Biochemist: The target is 8-oxo-dGTP diphosphatase from Magnetococcaceae, and the binder is a nanobody, with each chain numbered sequentially.
Target sequence: MSAGGAGKPLLLVSAALIEDAAGRVLLTQRKPRAHLPLCWEFPGGKVEAGETPEAALMREMREEVGIEIADLKPWRFVSHDYATFHLLMPLFSCRIASGEPQALDVHAVAWFERDQLRALDWPPADEPLLEALLAQ
Starting nanobody sequence: DVQLVESGGGVVQPGGSLRLSCVASGYTFSLLQMGWYRQAPGKEREKVAHIYILGSTYYADSAKGRFTISRDESKNTVYLQMNSLRPEDTAAYYCRAMSDLDAEIYWGQGTLVTVSS

Folding the sequences together gives this model.
Amino acid sequence: MSAGGAGKPLLLVSAALIEDAAGRVLLTQRKPRAHLPLCWEFPGGKVEAGETPEAALMREMREEVGIEIADLKPWRFVSHDYATFHLLMPLFSCRIASGEPQALDVHAVAWFERDQLRALDWPPADEPLLEALLAQ
Amino acid sequence: DVQLVESGGGVVQPGGSLRLSCVASGYTFSLLQMGWYRQAPGKEREKVAHIYILGSTYYADSAKGRFTISRDESKNTVYLQMNSLRPEDTAAYYCRAMSDLDAEIYWGQGTLVTVSS
């Protein structure tokens, strides 16, 4: 069977690459009871029916992190096959237009120096993104 | 179901060396993230070293320059070479894996390292 076989749902998630003036990267930590518990990831969430990936990302940043974002530009995407669903995740580089990050619907949110990123637990699907980020 | 079996622990004098091994089975080895953690009595378990599926590595500050993580695909084994050992390195050392397909975390049983004069 090819990847994404019949009957396996497609999960569309929109995510953000947010950097501060010092080059630190904003990440969120998944909740203990979620899939991939306590892994760190780029902030984002599911795209709902009727939303564009950009609109979903803006909504998720307000709901989960308490920030407004702007200047969304496509960066990369992830296509990854999990046992019970296929993940498709567009990523946008963007900036914070207003607000201070808060953990409103995630376990934690924090800024990381680039040399701290490999210390974190990353989902396997995100390894190519981590390496691409560190190579630039 | 991934199974992890550690070996190579023991008692060693300060300044000595040990090589820990962890044999993984029950999953395609090249699709596992592998790492070594340790836990000293009365302390929380801490990450010591990690090797990603794509081959990059991480070391805790306490391990940098002294410890080396590596993997041998032909033996389904991850190693931790520990040099210049100190009494502070005394701990139970645990192998950890995370699978790419199911994203599950697996732990070995641990192997004890004691550094004492």
Every structure and effect discussed here is computed by a prediction model, and none has been confirmed by experiment.
The first substitution is L54R, in CDR2. In the baseline, Leu54 packs on the target's Glu127 and Pro128, on a helix, and its backbone hydrogen-bonds to Glu127. Is complex formation with the target favoured or disfavoured by L54R?

Structural biologist: Strongly disfavoured, according to the prediction. The model no longer settles on a reliable arrangement of the two proteins, so Arg54 has no contacts worth reading. A likely reason is that a charged side chain is a poor replacement for a greasy one against Pro128. The baseline stays as it was.

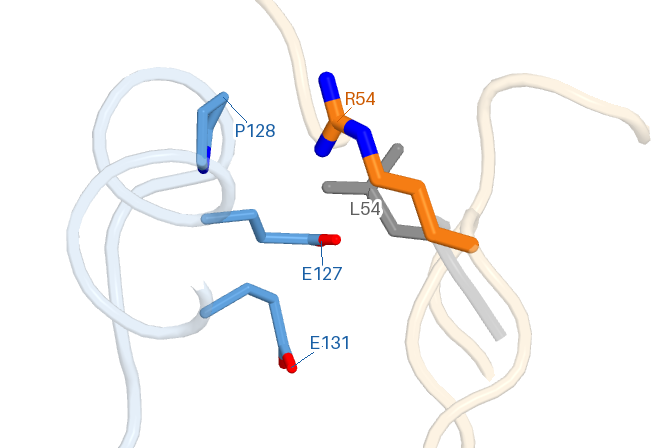
L54R laid onto the earlier design's pose, with the old side chain in gray, the new one in orange and target residues Glu127, Pro128 and Glu131 in blue. These views use one predicted model apiece and draw its polar contacts as dashes; the text goes by what most predictions agree on, which may be fewer bonds.

Biochemist: Next come two neighbours in CDR3, D100Y and L101F. The backbone of Asp100 hydrogen-bonds to the target's His80, and its side chain packs on Pro124. Leu101 packs on the target's Tyr82 and pairs backbone to backbone with Ala83. Could I trouble you to assess whether D100Y with L101F turns this binder into a better or a worse binder?

Structural biologist: A better binder, by prediction, and it becomes the new baseline. Tyr100 keeps the old contacts and also packs on His80. Phe101 now hydrogen-bonds through its backbone to His80 instead of Ala83, while the binder's Asp102 gains a side-chain hydrogen bond to the backbone of Ala83. The extra aromatic surface beside His80 may help, but the two substitutions are not separated.

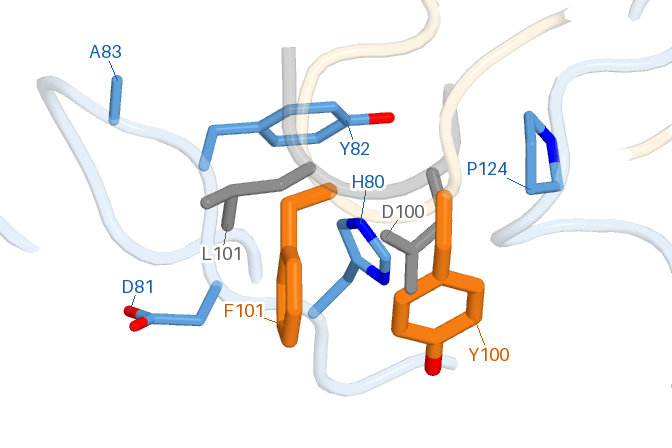
D100Y and L101F beside target residues His80, Asp81, Tyr82, Ala83 and Pro124.

Biochemist: Now a triple variant: Y52G and I53L in CDR2, with R96S in CDR3. Tyr52 hydrogen-bonds to the target's backbone at Arg118 and Leu120 and packs on Arg118, Trp122, Glu127 and Leu130. Ile53 packs on Pro124 and Glu127, with a backbone hydrogen bond to Glu127. Arg96 forms a salt bridge with Asp121. Is binding to the target preserved in this variant?

Structural biologist: No, it is predicted to be greatly reduced, and the baseline is unchanged. The modelled complex loses its definition, so none of the three new residues can be assigned contacts. Glycine has no side chain to replace Tyr52's, and serine carries no charge to pair with Asp121. Either loss could matter, and the variant cannot say which does.

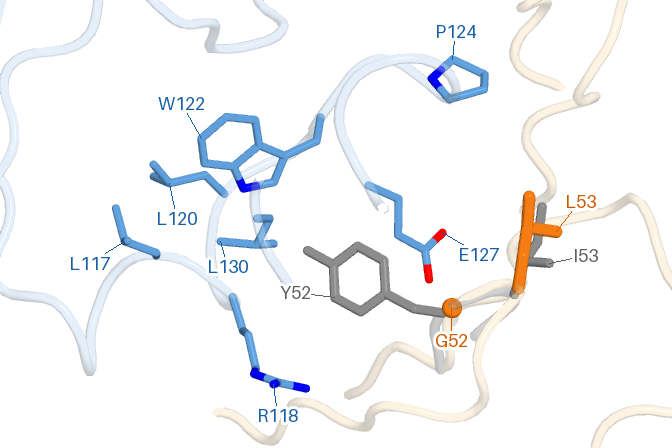
Y52G and I53L, with target residues Leu117, Arg118, Leu120, Trp122, Pro124, Glu127 and Leu130.

Biochemist: S56G is a single substitution in CDR2. Ser56 hydrogen-bonds to the target's Arg118 and Glu131, both on helices, and packs on Arg118. Is complex formation favoured or disfavoured by S56G?

Structural biologist: Favoured, the model predicts, so S56G joins the baseline. Gly56 keeps only marginal contact with Arg118 and Glu131, while the binder's Leu54 now also packs on Glu131. Glycine's small size may let the loop sit more comfortably, though the contacts alone do not explain why losing two hydrogen bonds should help.

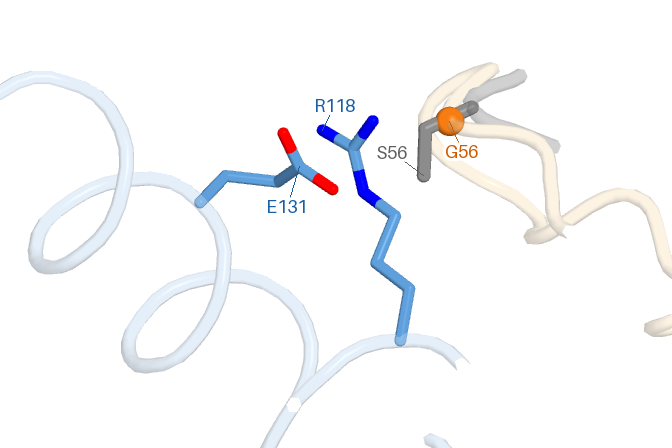
S56G beside target residues Arg118 and Glu131.

Biochemist: The next variant pairs Y52W in CDR2 with M98R in CDR3. Tyr52 has the two backbone hydrogen bonds and the broad packing already described. Met98 packs on the target's Pro124. Does this pair make a better or a worse binder?

Structural biologist: A much worse binder, as predicted, so the baseline holds. Trp52 still packs on Trp122, Glu127 and Leu130, but it loses both hydrogen bonds and the contact with Arg118. Arg98 keeps Pro124 and gains a salt bridge with Asp121. Elsewhere, the binder's Gln33 loses its hydrogen bonds to Glu127 and the backbone of Trp122. Those lost polar contacts may outweigh the new charge pair, but the two substitutions remain entangled.

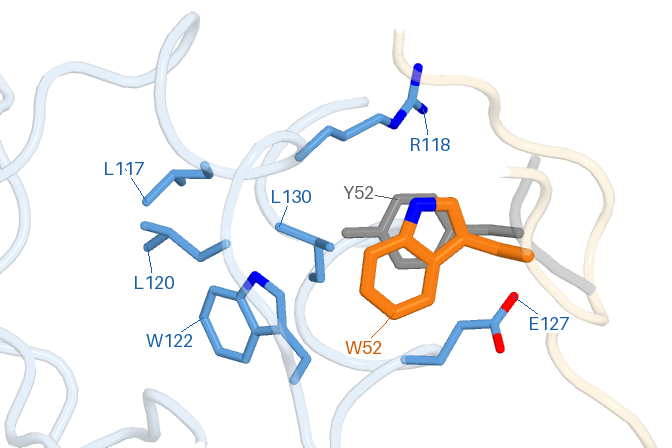
Y52W, from the variant that also carries M98R, near target residues Leu117, Arg118, Leu120, Trp122, Glu127 and Leu130.

Biochemist: Y52W returns, this time with Y100S in CDR3. Tyr100 packs on the target's His80 and Pro124 and hydrogen-bonds to His80 through its backbone. Is binding preserved in this variant?

Structural biologist: Yes, essentially preserved in the prediction, though with no gain, so the baseline does not move. Trp52 packs only on Glu127 and Leu130, and Gln33 again loses its hydrogen bonds. Ser100 keeps the backbone bond to His80 but no packing. Meanwhile Phe101 packs on Tyr82 and Ala83 and pairs with Ala83 backbone to backbone. These new contacts may offset the losses.

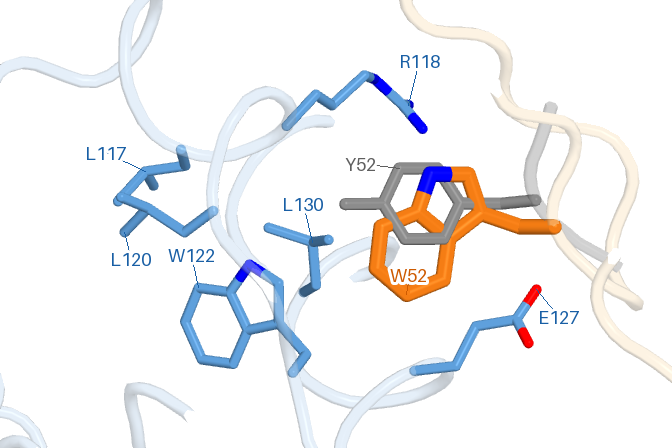
Y52W, from the variant that also carries Y100S, near target residues Leu117, Arg118, Leu120, Trp122, Glu127 and Leu130.

Biochemist: Another triple: Y52D in CDR2, with F101H and D102L in CDR3. Tyr52 is as before, Phe101 hydrogen-bonds to His80 through its backbone, and Asp102 packs on Ala83 and hydrogen-bonds to that residue's backbone. Is complex formation favoured or disfavoured?

Structural biologist: Strongly disfavoured, by prediction, and the baseline remains. No dependable interface emerges for any of the three positions. Asp52 would put a negative charge near the target's Glu127, which is a plausible source of repulsion, but the other two changes could contribute just as well.

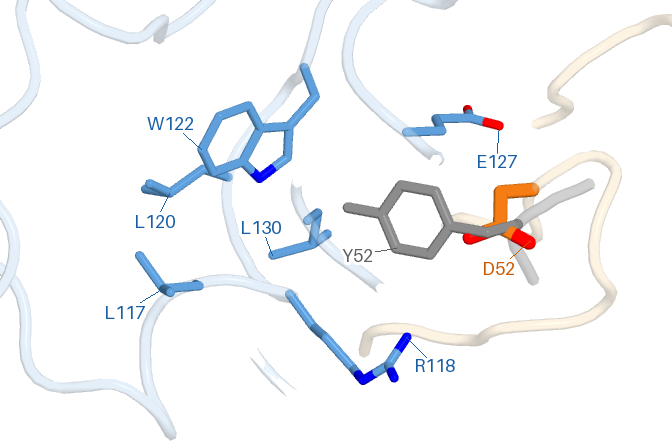
Y52D near target residues Leu117, Arg118, Leu120, Trp122, Glu127 and Leu130.

Biochemist: This variant combines L54Y and Y58E in CDR2 with S99Y in CDR3. Leu54 packs on Glu127, Pro128 and Glu131 and keeps its backbone bond to Glu127. Tyr58 packs on the target's Arg118 and Ala119, and Ser99 only grazes Pro124. A better or a worse binder?

Structural biologist: A far worse binder, the model suggests, leaving the baseline in place. The pose is too uncertain to assign new contacts. Tyrosine is much bulkier than leucine or serine, so crowding at 54 or 99 is possible, but nothing here isolates the cause.

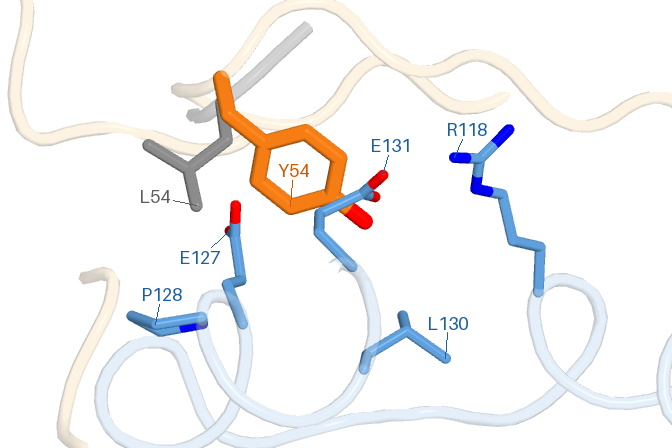
L54Y laid onto the earlier design's pose, with target residues Arg118, Glu127, Pro128, Leu130 and Glu131.

Biochemist: M98R now comes alone. Met98, in CDR3, packs on Pro124. Is binding to the target preserved in the M98R variant?

Structural biologist: No, it is predicted to be reduced, and the baseline stands. Arg98 does form a salt bridge with Asp121 while still packing on Pro124. However, the binder's framework Lys47 loses its own salt bridge with Asp121, and Phe101 loses its backbone bond to His80. One charge pair seems to replace another, which may explain why the new one brings no net benefit here.

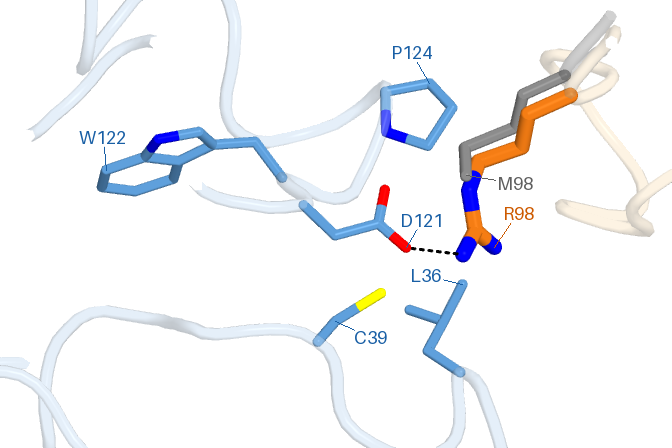
M98R near target residues Leu36, Cys39, Asp121, Trp122 and Pro124.

Biochemist: Consider L54T in CDR2 with Y100N in CDR3. Leu54 packs on Glu127, Pro128 and Glu131, and Tyr100 packs on His80 and Pro124. Both also hydrogen-bond through their backbones, Leu54 to Glu127 and Tyr100 to His80. Is complex formation favoured or disfavoured by this pair?

Structural biologist: Strongly disfavoured, in the model's estimate, so the baseline is kept. Both backbone bonds survive, but Thr54 no longer packs on Pro128 and Asn100 no longer packs on His80. Gln33 also loses its bond to the backbone of Trp122. Threonine offers less greasy surface than leucine, a possible factor, although Y100N may share the blame.

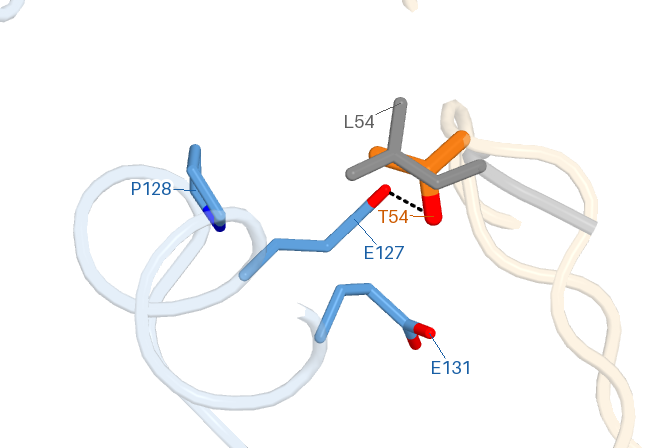
L54T beside target residues Glu127, Pro128 and Glu131.

Biochemist: T57R in CDR2 is paired with Y100F in CDR3. Thr57 makes only slight contact with Arg118, and Tyr100 has the His80 and Pro124 contacts just described. Does the pair give a better or a worse binder?

Structural biologist: A worse binder, by prediction, and the baseline carries on. Phe100 reproduces all of Tyr100's listed contacts, and Arg57 touches Arg118 as lightly as threonine did. The contacts therefore do not explain the drop. Placing a positive charge near Arg118 may be unhelpful, but that is only a guess while the two changes travel together.

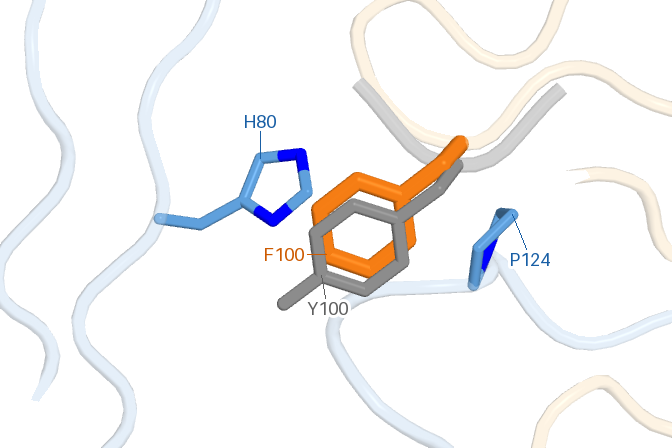
Y100F beside target residues His80 and Pro124.

Biochemist: The next triple spans three loops: Q33L in CDR1, I53Y in CDR2 and M98Y in CDR3. Gln33 hydrogen-bonds to Glu127 and the backbone of Trp122, and packs on Pro124 and Glu127. Ile53 packs on those same two residues, with a backbone bond to Glu127, and Met98 packs on Pro124. Is binding preserved?

Structural biologist: No, a large reduction is predicted, and the baseline is untouched. The complex is not placed with any confidence. Leucine's side chain cannot form the hydrogen bonds that Gln33 makes, which may contribute, but the three changes cannot be told apart.

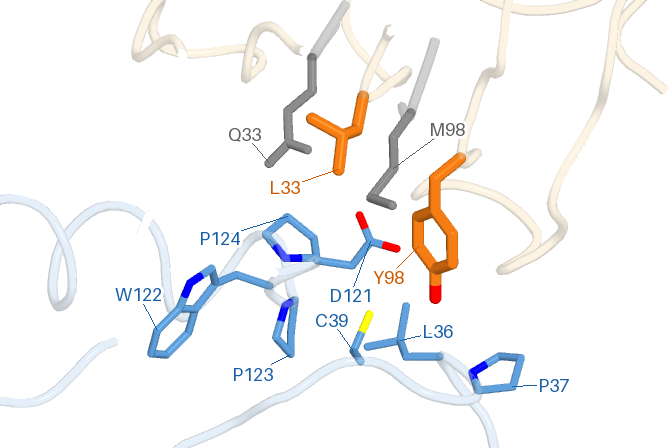
Q33L and M98Y, with target residues Leu36, Pro37, Cys39, Asp121, Trp122, Pro123 and Pro124.

Biochemist: Y52W now stands by itself. Tyr52 still has its hydrogen bonds to the backbone of Arg118 and Leu120, plus packing on Arg118, Trp122, Glu127 and Leu130. Is complex formation favoured or disfavoured by Y52W?

Structural biologist: Strongly disfavoured, the prediction says, so Tyr52 stays in the baseline. Trp52 packs only on Arg118 and Glu127 and makes neither hydrogen bond, and Gln33 loses its own. Tryptophan is aromatic but larger and lacks tyrosine's hydroxyl, which probably matters here. The milder result beside Y100S suggests that the penalty depends on what sits at position 100.

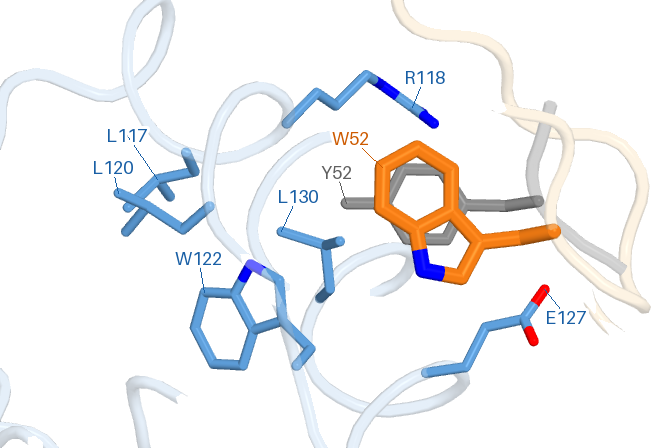
Y52W as a single substitution, near target residues Leu117, Arg118, Leu120, Trp122, Glu127 and Leu130.

Biochemist: Y52I tests the same CDR2 position, with the same contacts at stake. Does it turn this binder into a better or a worse one?

Structural biologist: A much worse one, as modelled, and the baseline does not change. Ile52 packs only on Glu127. The binder's His50 picks up a hydrogen bond to the backbone of Arg118, but that does not appear to compensate. Isoleucine is greasy, yet it lacks both the aromatic ring and the hydroxyl, so hydrophobicity alone seems insufficient.

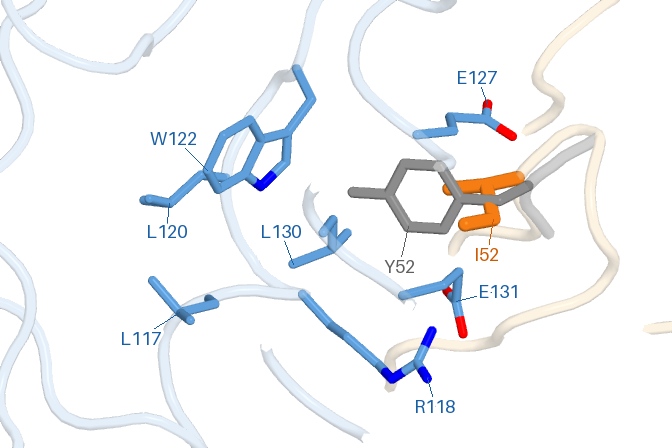
Y52I near target residues Leu117, Arg118, Leu120, Trp122, Glu127, Leu130 and Glu131.

Biochemist: E104L is a single substitution near the end of CDR3, where Glu104 has no steady contact with the target. Is binding preserved in the E104L variant?

Structural biologist: Yes, essentially preserved, the model predicts, and the baseline is retained. Leu104 makes no steady contact either, which fits a position that sits away from the target.

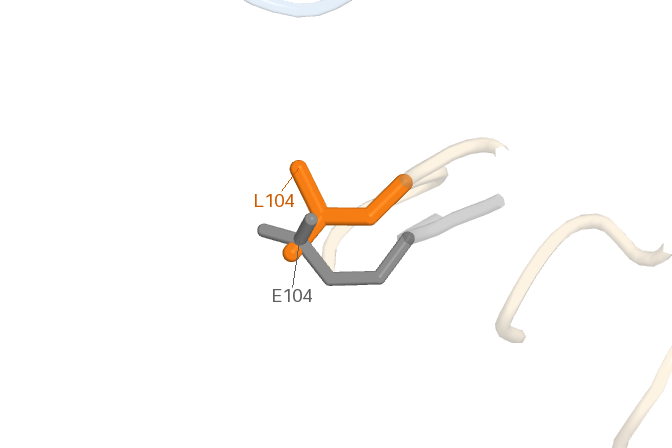
E104L, with no target residue close enough to be drawn.

Biochemist: Here Y58M in CDR2 joins F101L and D102W in CDR3. Tyr58 packs on Arg118 and Ala119, Phe101 has its backbone bond to His80, and Asp102 packs on Ala83 and hydrogen-bonds to its backbone. Is complex formation favoured or disfavoured?

Structural biologist: Strongly disfavoured, by prediction, and the baseline persists. The model finds no trustworthy pose. Replacing a small acid with bulky, uncharged tryptophan at 102 is a drastic change and may be disruptive, but the other two substitutions are equally open to suspicion.

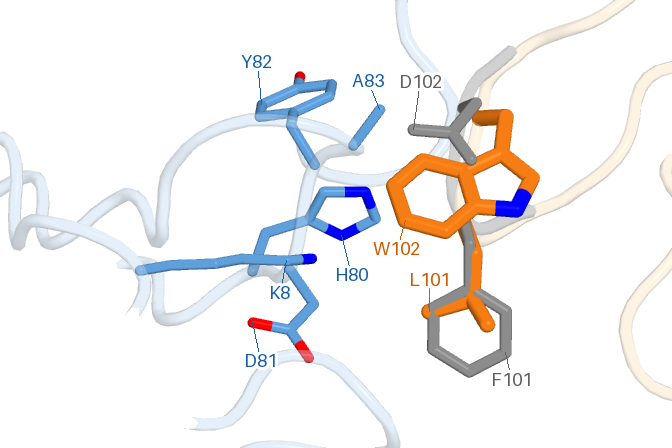
F101L and D102W, with target residues Lys8, His80, Asp81, Tyr82 and Ala83.

Biochemist: Three CDR3 substitutions come together: M98R, Y100S and E104L. Met98 packs on Pro124, Tyr100 packs on His80 and Pro124 with its backbone bond to His80, and Glu104 touches nothing steadily. A better or a worse binder?

Structural biologist: A better binder, by prediction, and the new baseline. Arg98 packs on Leu36 and Pro124 and forms a salt bridge with Asp121, though Lys47 again gives up its own. Ser100 hydrogen-bonds to His80 through both backbone and side chain. Phe101 packs on Tyr82 and Ala83 and pairs with Ala83 backbone to backbone. M98R alone was worse and E104L alone neutral, so the gain probably needs Y100S, by itself or in combination. A small polar side chain may simply suit the space beside His80.

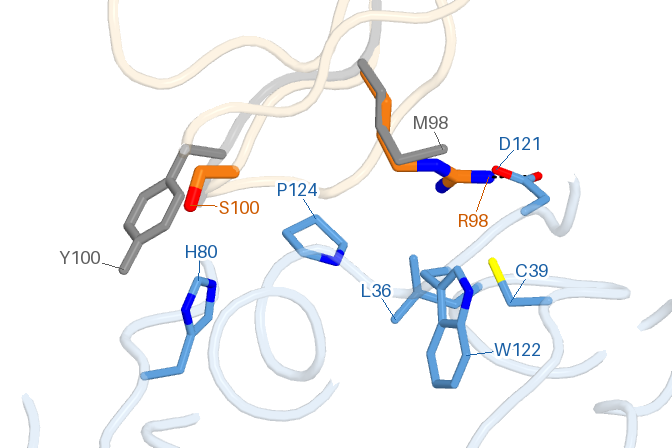
M98R and Y100S near target residues Leu36, Cys39, His80, Asp121, Trp122 and Pro124.

Biochemist: On that baseline, take Y52S, L54I and Y58R, all in CDR2. Tyr52 and Leu54 keep the contacts already described, and Tyr58 packs on Arg118 and Ala119. Is binding preserved?

Structural biologist: No, it is predicted to be greatly reduced, and the baseline remains. The interface is no longer defined with confidence. Arg58 would bring a positive charge towards the target's Arg118, so repulsion is one possibility, but Y52S and L54I are not separated from it.

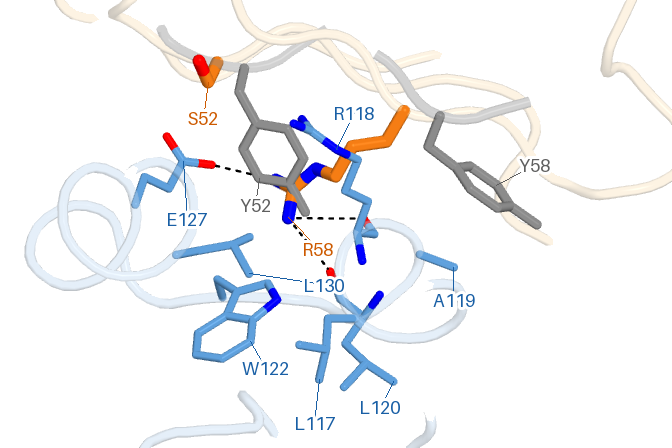
Y52S and Y58R near target residues Leu117, Arg118, Ala119, Leu120, Trp122, Glu127 and Leu130.

Biochemist: Which design comes out on top overall, and how does it differ from the start?

Structural biologist: The current baseline does. It carries S56G, M98R, D100S, L101F and E104L, and it is predicted to be far better than the starting design, with a confident modelled interface.
Final nanobody sequence: DVQLVESGGGVVQPGGSLRLSCVASGYTFSLLQMGWYRQAPGKEREKVAHIYILGGTYYADSAKGRFTISRDESKNTVYLQMNSLRPEDTAAYYCRARSSFDALIYWGQGTLVTVSS

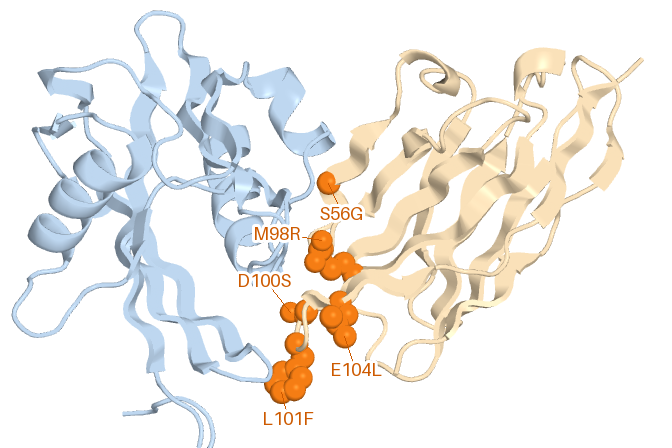
The whole final complex, with the target in pale blue, the binder in pale orange and the side chains that differ from the start as orange spheres.

Biochemist: What, then, does this target want from a binder?

Structural biologist: The predictions favour tyrosine at 52, which combines an aromatic ring with hydrogen bonds to the backbone of Arg118 and Leu120. Tryptophan and isoleucine each fail there alone, though tryptophan is tolerated beside Ser100. Position 54 favours leucine against Glu127, Pro128 and Glu131. Arginine fails there alone, while threonine, tyrosine and isoleucine fail only in company, so the case against them is weaker. At 56, glycine is preferred to serine.

In CDR3, the best design pairs Arg98 with Asp121, Ser100 with His80, and Phe101 with Tyr82 and Ala83. Arg98 should not be copied in isolation, because it hurts beside Tyr100, and neither Ser100 nor Phe101 has been tested alone. Position 104 appears free to vary.

Gln33, Ile53, Tyr58 and Arg96 also touch the target in the final model. Changing them accompanies failure every time, but always alongside other substitutions, so keeping them is the cautious choice and not a proven rule. Above all, the predictions advise against charge at 54, against giving up Tyr52 lightly, and against judging a new salt bridge without checking which existing contacts it displaces.